# Fitting a helical minibinder to a Bacteroides sorting domain

An exposed beta sheet poses a mixed chemical problem. Its greasy side chains favor being covered, while the polar groups among them need either water or a new partner. The site here, on a secretion system C-terminal sorting domain-containing protein from Bacteroides, combined valines and a methionine with tyrosines, a histidine, an arginine and a polar loop.

Target sequence: MKLDDFTGVLSLEHLDVNTMVYLYSEQGELIGKIHSTKSSATFTLPQKGMYVLVIHCLSYPVEVRRVIY

Starting minibinder, 90 residues: SSSAELKKMSRKELEELFAEDILIGKVLLRTLQRHAAAGKSGSEYSQVLFAALTAILDELKEILSYVGKAEMERQYDALVNAVREFLAQQ

Folding the sequences together gives this model.
């Protein structure tokens, strides 16, 4: 996972096939949702702040990450 | 983080992860509350969010078993009570 601090572009790499990725603002607003059919995904963060990333692949435990821009 | 990974972490690292997990849990609950307000509380999307919140609560509880500070216990209890209050409204 990689964040470009200048542009606000968040990049995810090495995603398993059929992974759902959800990005939420600190206020609980959905910023973006991607159903990954490839190994990568990107989001553009609209402003500085804290975000929560939820990663779910069917057979795997849900993974949660904090992102600070 | 798995239980094996938590057992390898220092006290300071566990306290930092705990603080991070509290913030994440609050955001997840806030998100669930917004979905419920929009009439979407039973959706598959809400189910994934609740699974994520449950995972966070489980990790918080495990960290407390290793580092049982009263301050951390109060934070955990506050979050659990907020989740219970939300569920009672559903």
């Amino acid at each position: 996972m990689k964040l470009d601090d200048f542009t606000g572009v968040l990049s995810l790499e090495h995603l398993d096939v059929n992974t759902m990725v959800y990005l939420y603002s600190e206020q609980g607003e959905l910023i973006g949702k991607i159903h990954s059919t490839k190994s990568s995904a990107t989001f553009t963060l609209p402003q500085k702040g804290m975000y929560v990333l939820v990663i779910h692949c069917l057979s795997y435990p849900v993974e949660v990450r904090r992102v600070i821009y | 983080s798995s239980s094996a990974e938590l057992k390898k972490m220092s006290r300071k690292e566990l306290e930092e992860l705990f603080a991070e997990d509290i913030l994440i849990g609050k955001v997840l609950l806030r998100t669930l509350q917004r979905h419920a307000a929009a009439g979407k509380s039973g959706s598959e999307y809400s189910q994934v969010l609740f699974a994520a919140l449950t995972a966070i609560l489980d990790e918080l509880k495990e960290i407390l078993s290793y580092v049982g500070k009263a301050e951390m216990e109060r934070q955990y209890d506050a979050l659990v009570n907020a989740v219970r209050e939300f569920l009672a409204q559903q």

The binder's second helix lay across target M50, V52, R66 and the loop from E26 to E29. Its third helix covered target Y22, Y24, V54, H56 and V64. Each step compared a variant with the parent, the best design up to that point. All structures and binding changes were computed, and none was measured in a lab.

## Step 1: E20K and V48N

Binder E20 formed a salt bridge with target R66, and binder V48 rested against target Y22 and H56. Given both mutations, the model expected greatly diminished binding. It could not place the variant reliably. Repulsion between lysine and R66 was plausible, but the asparagine may also have contributed.

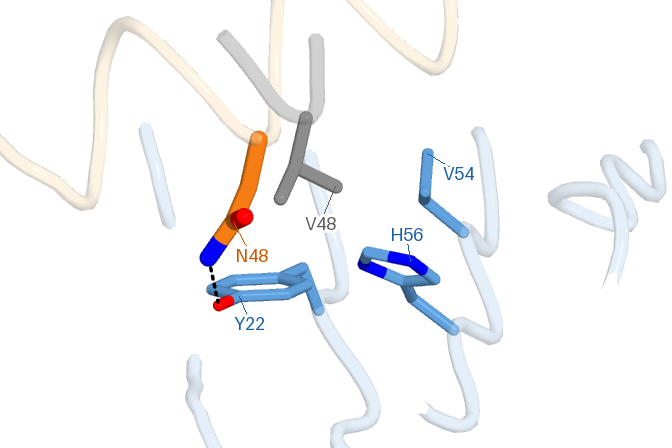
V48N beside target Y22, V54 and H56, with the old side chain gray, the new one orange and target residues blue. The close-ups each come from a single predicted structure, whose polar contacts are dashed; the text goes by what most predictions agree on, which may be fewer bonds.

## Step 2: L23S

L23, on helix 2, leaned on target M50. Carrying L23S, the binder was predicted to be little different from the parent. Serine only grazed target M50 and R66, suggesting that leucine's bulk had added little. The parent stayed.

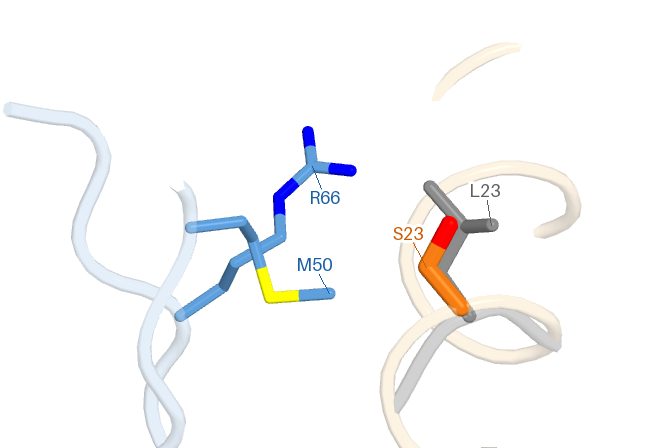
L23S near target M50 and R66.

## Step 3: R34D

Binder R34 lay against G28 and E29 in the target loop. Introducing R34D lowered the predicted affinity. No dependable structure emerged, though a carboxylate beside the acidic E29 could have been repelled.

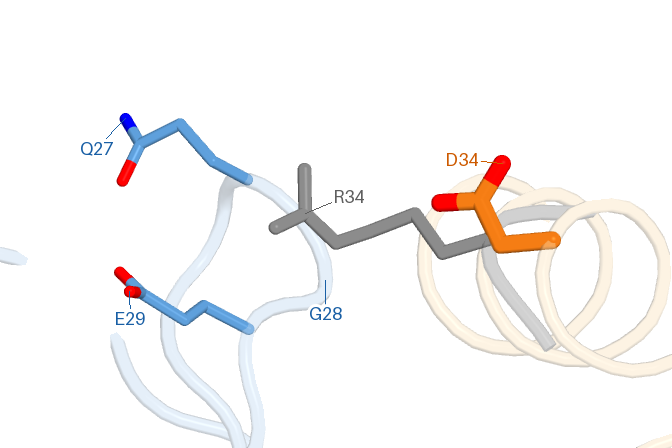
R34D beside target Q27, G28 and E29.

## Step 4: V48S

This mutation replaced the helix 3 valine touching target Y22 and H56. It did essentially nothing to modelled binding and was not kept. Serine hydrogen-bonded to H56, perhaps making up for the lost packing.

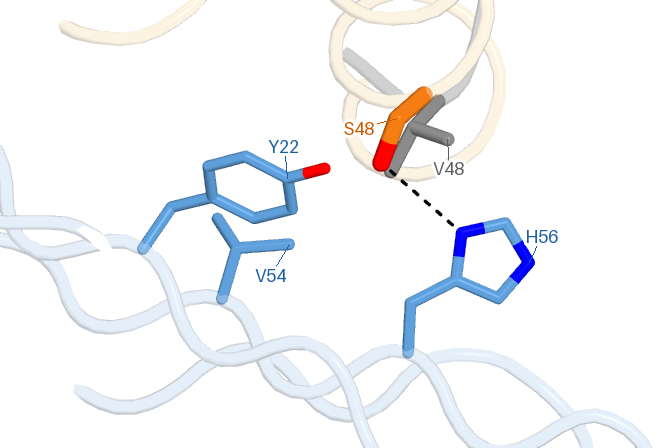
V48S with target Y22, V54 and H56.

## Step 5: L28M and R34Y

On helix 2, L28 brushed target V52 and V54, while R34 met the target loop. The double variant underperformed the parent in predicted binding. With its placement uncertain, neither mutation could be singled out.

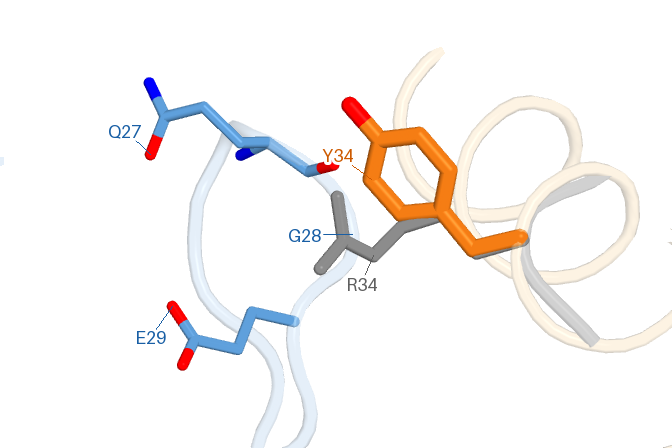
R34Y, overlaid on the parent's pose, near target Q27, G28 and E29.

## Step 6: L23A

The binder leucine on target M50 was trimmed to alanine. I'd call L23A neutral for predicted binding, and the parent stayed. Alanine still reached M50, so a small side chain apparently sufficed.

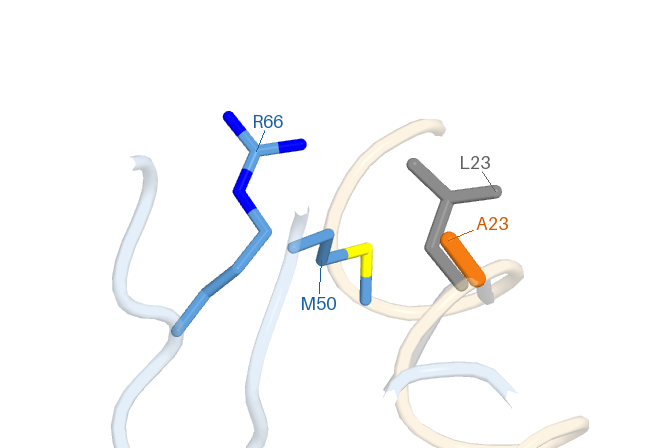
L23A beside target M50 and R66.

## Step 7: E20W and T31L

Binder E20 paired with target R66. Binder T31 touched target Y24 and G28, hydrogen-bonding to the glycine's backbone. With these mutations, the model expected weaker binding. It offered no trustworthy arrangement, so contacts could not explain the loss.

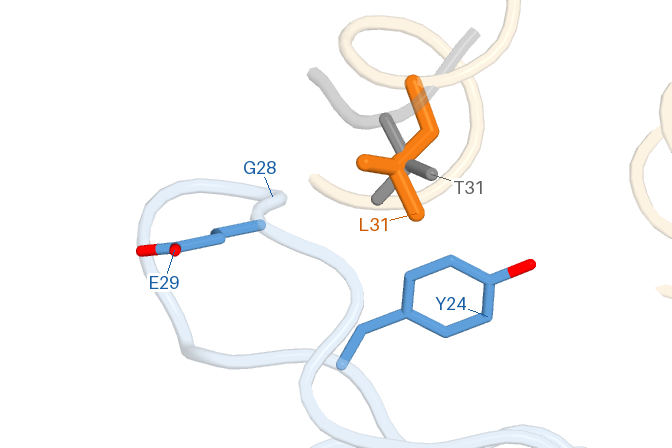
T31L near target Y24, G28 and E29.

## Step 8: I24F

I24, on helix 2, nestled against target V52 and R66. Carrying I24F, the design was predicted to bind far more weakly than the parent. The complex was poorly defined, but the rigid ring may have been too large to fit between helix and sheet.

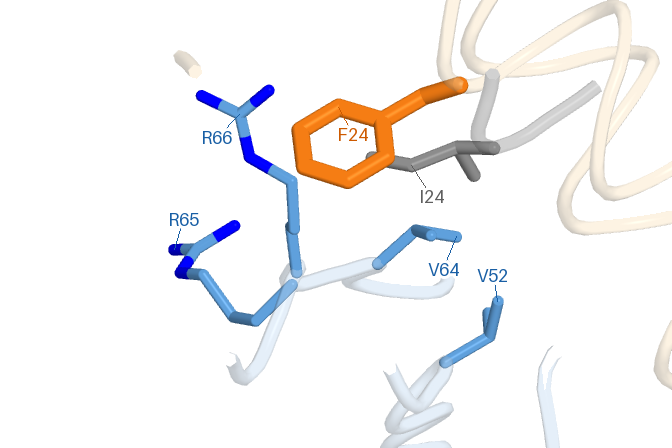
I24F with target V52, V64, R65 and R66.

## Step 9: L49V

L49, on helix 3, contacted target Y24. Introducing L49V raised the predicted affinity sharply, and this variant became the parent. Valine touched the same tyrosine, so the contacts alone did not explain the gain. Being shorter, it may have let the helix settle more comfortably while still offering the ring a nonpolar surface.

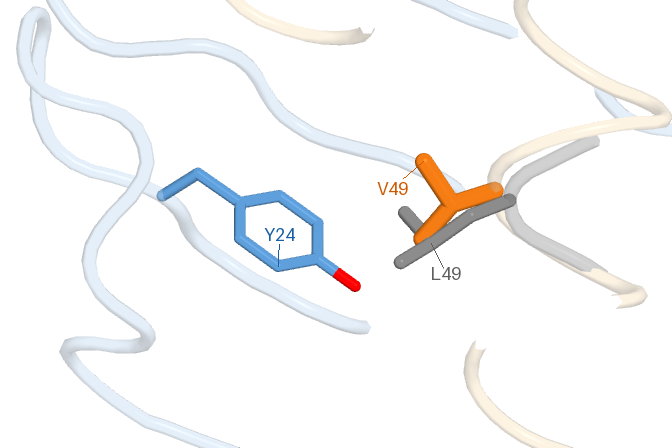
L49V beside target Y24.

## Step 10: L23S

Serine again replaced the leucine on target M50, this time in a binder containing V49. The mutation improved modelled binding and was carried forward. S23 touched M50 and hydrogen-bonded to target R66, while binder I24 lost a contact with target V64. The same mutation had been neutral in step 2, so V49 may have shifted the fit enough to bring the hydroxyl within reach of R66.

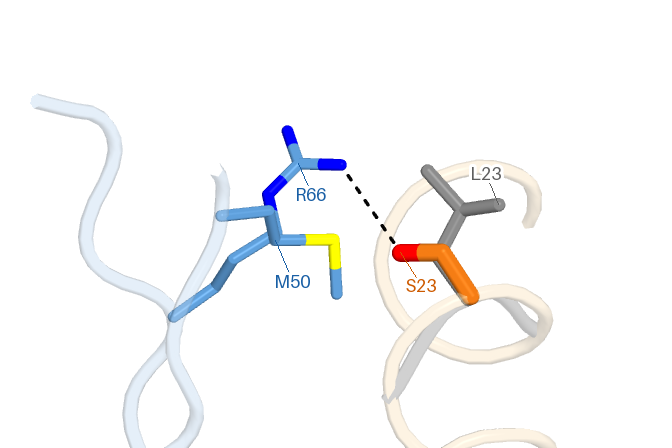
L23S with target M50 and R66.

## Step 11: S23Y and I24F

Binder S23 engaged target M50 and R66, and its neighbor I24 met target V52 and R66. In the prediction, the variant fell far short of the parent. It had no reliable docking geometry. I24F had been costly alone, so the tyrosine's share remained unknown.

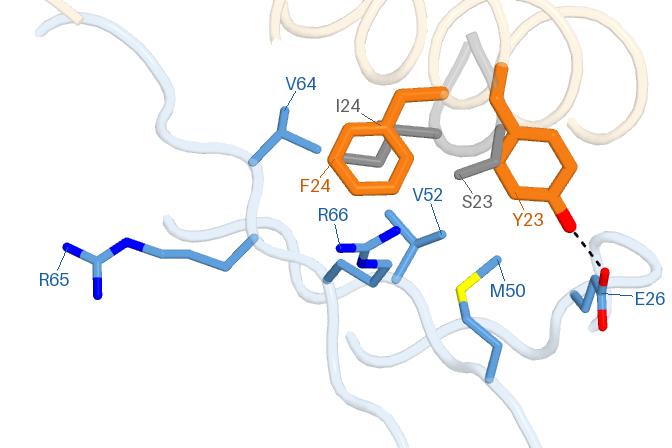
I24F and S23Y among target E26, M50, V52, V64, R65 and R66.

## Step 12: L28F

Binder L28 only skimmed target V52, V54 and V64. I'd call L28F a heavy loser for predicted binding. The ring did press against target Y24, V52 and V54, and helix 3 gained contacts, including a salt bridge from binder E44 to target K33. However, binder S23 lost target M50 and R66, and binder V27 lost target E26. The added bulk probably levered helix 2 out of position.

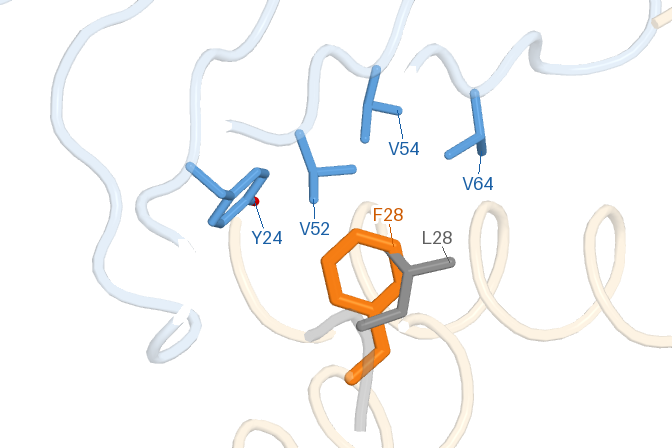
L28F near target Y24, V52, V54 and V64.

## Step 13: V27H

V27, on helix 2, sat against target E26 and V52. Given V27H, the model expected much poorer binding. It settled on no clear pose, though a larger, polar ring plausibly suited this close contact badly.

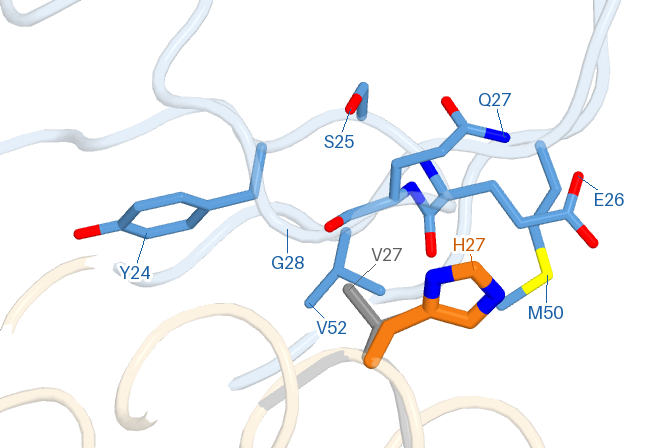
V27H, overlaid on the parent's pose, near target Y24 through G28, M50 and V52.

## Step 14: T31I and Y45E

Binder T31 touched target Y24 and G28, with a hydrogen bond to the G28 backbone. Y45, on helix 3, lay against target Y22 and K33 and hydrogen-bonded to the lysine. Carrying both mutations, the design was predicted to be a far stronger binder, and it became the parent.

I31 kept threonine's packing partners without the hydrogen bond. E45 still touched Y22 and formed a hydrogen bond with Y24, while binder I24 lost target V52. Target Y24 may have benefited from both a greasier neighbor for its ring and an acceptor for its hydroxyl, but this step could not divide the credit.

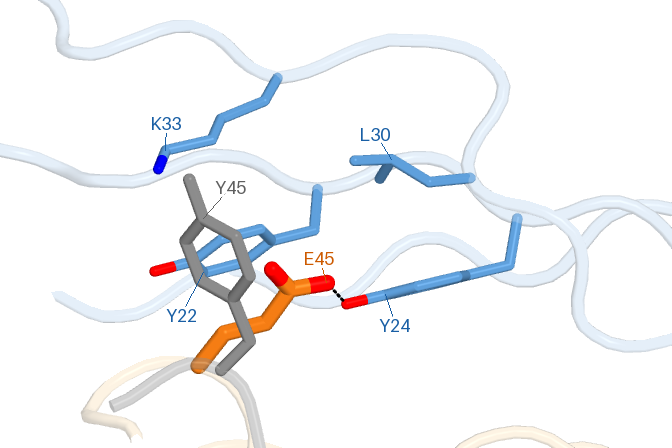
Y45E with target Y22, Y24, L30 and K33.

## Step 15: I31K

Binder I31 covered target Y24 and G28. Introducing I31K lowered the computed affinity steeply. Lysine reached the same residues, and binder I24 and E45 gained packing, but S23 slipped off target M50 and R34 off target E29. Partly burying a charge without a partner was the likely cost.

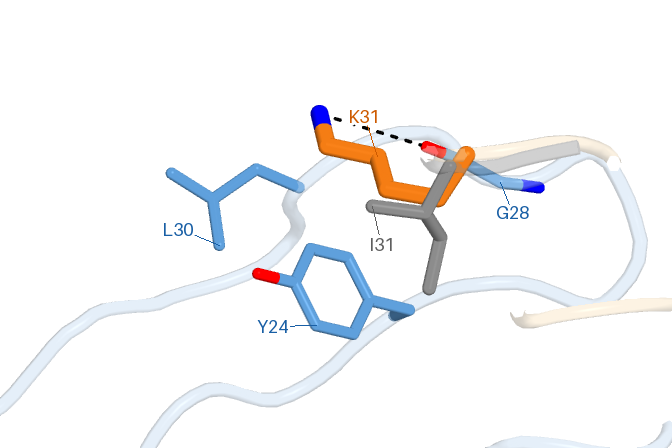
I31K beside target Y24, G28 and L30.

## Step 16: V27F

Phenylalanine replaced the binder valine that met target E26 and V52. The effect was a large drop in modelled binding. F27 kept those partners and added target Y24, S25 and G28, yet binder S23, R30 and I31 lost their packing against target M50, Q27 and G28, respectively. As with histidine, the ring seemed too big for this spot.

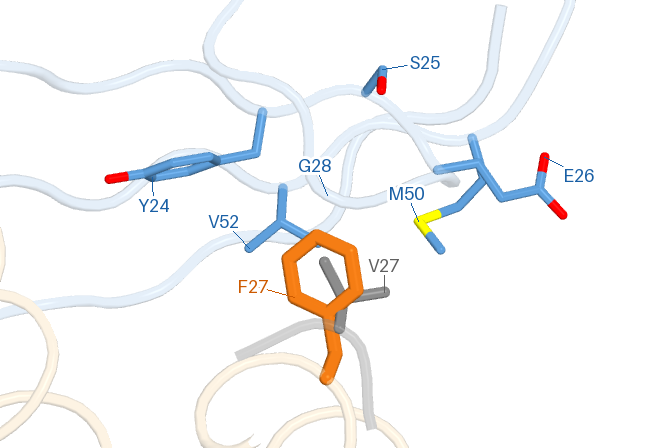
V27F among target Y24, S25, E26, G28, M50 and V52.

## Step 17: E45Y and A51M

Binder E45 touched target Y22 and hydrogen-bonded to Y24, while A51, further along helix 3, hardly reached target V62. The variant's predicted binding trailed the parent's. Y45 regained its hydrogen bond to target K33 in place of the one to Y24, and M51 met target H56. Binder S23 lost M50, and A52 replaced V48 against target V62. This hinted that glutamate suited position 45, although methionine could have caused the decline.

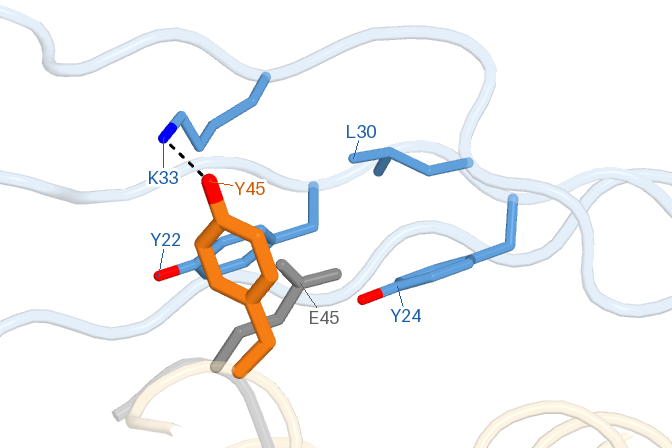
E45Y with target Y22, Y24, L30 and K33.

## Step 18: S23D and A37E

Binder S23 contacted target M50 and R66, whereas A37 had no consistent partner. I'd call this pair neutral for predicted binding, and neither was kept. D23 retained M50 and formed a salt bridge with R66, binder I24 regained target V52, and E37 stayed unengaged. An exposed salt bridge may have been worth little more than serine's hydrogen bond, since water competes for charged groups.

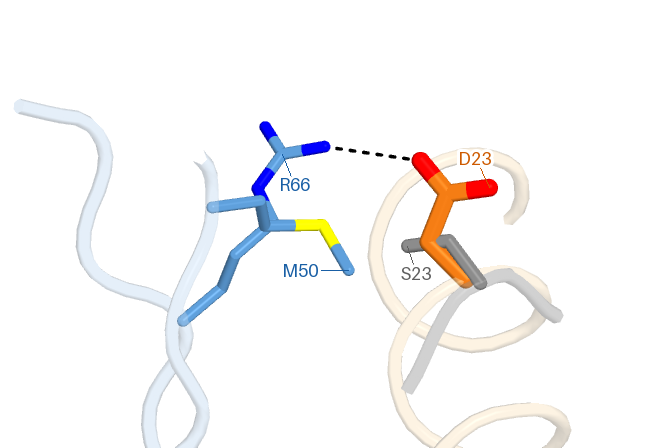
S23D beside target M50 and R66.

## Step 19: E20T

In this parent, binder E20 rested on target R66 without its original salt bridge. Given E20T, the model expected roughly unaltered binding, so the parent stayed. Threonine touched R66 and hydrogen-bonded to it, suggesting that a negative charge was optional here.

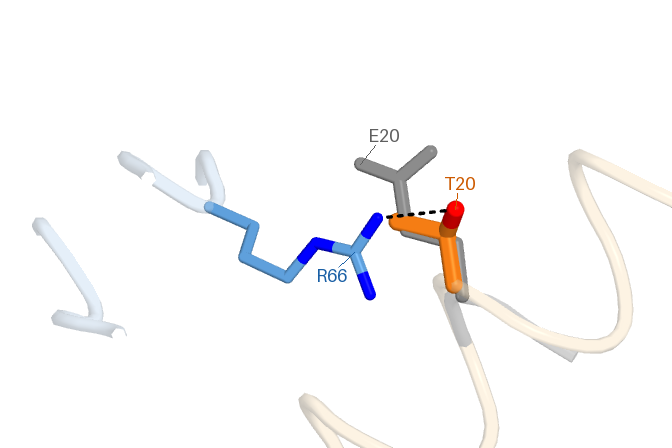
E20T next to target R66.

## The final design: L23S, T31I, Y45E and L49V

The best design came from step 14 and was predicted to bind far better than the start, with a confidently modelled interface.

Final sequence: SSSAELKKMSRKELEELFAEDISIGKVLLRILQRHAAAGKSGSEESQVVFAALTAILDELKEILSYVGKAEMERQYDALVNAVREFLAQQ

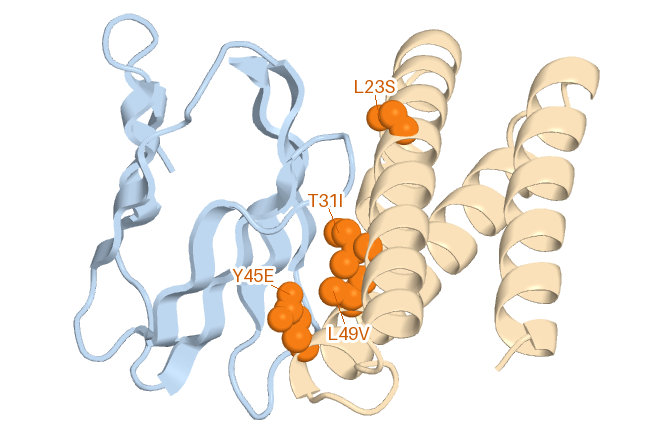
The final complex, with the target pale blue, the binder pale orange and side chains that differ from the start as orange spheres.

## What this target wants

The predictions favored a close fit around target Y24, where both large gains arose. That meant valine at binder position 49, together with isoleucine at 31 and a hydrogen-bonding glutamate at 45, which arrived as a pair.

Near target M50 and R66, they favored modest polar side chains: serine or aspartate at binder position 23, and glutamate or threonine at 20. Binder position 48 tolerated valine or serine beside target H56. Binder R30 and R34 held the target loop through hydrogen bonds to its backbone, and both variants that replaced R34 fared worse.

Over the sheet's valines, the predictions favored keeping binder I24, V27 and L28 aliphatic. Every ring tried at those positions was strongly disfavored, even when it added contacts of its own. The other things to avoid were lysine at 31, aspartate at 34 and, less certainly, a positive charge at 20, facing target R66.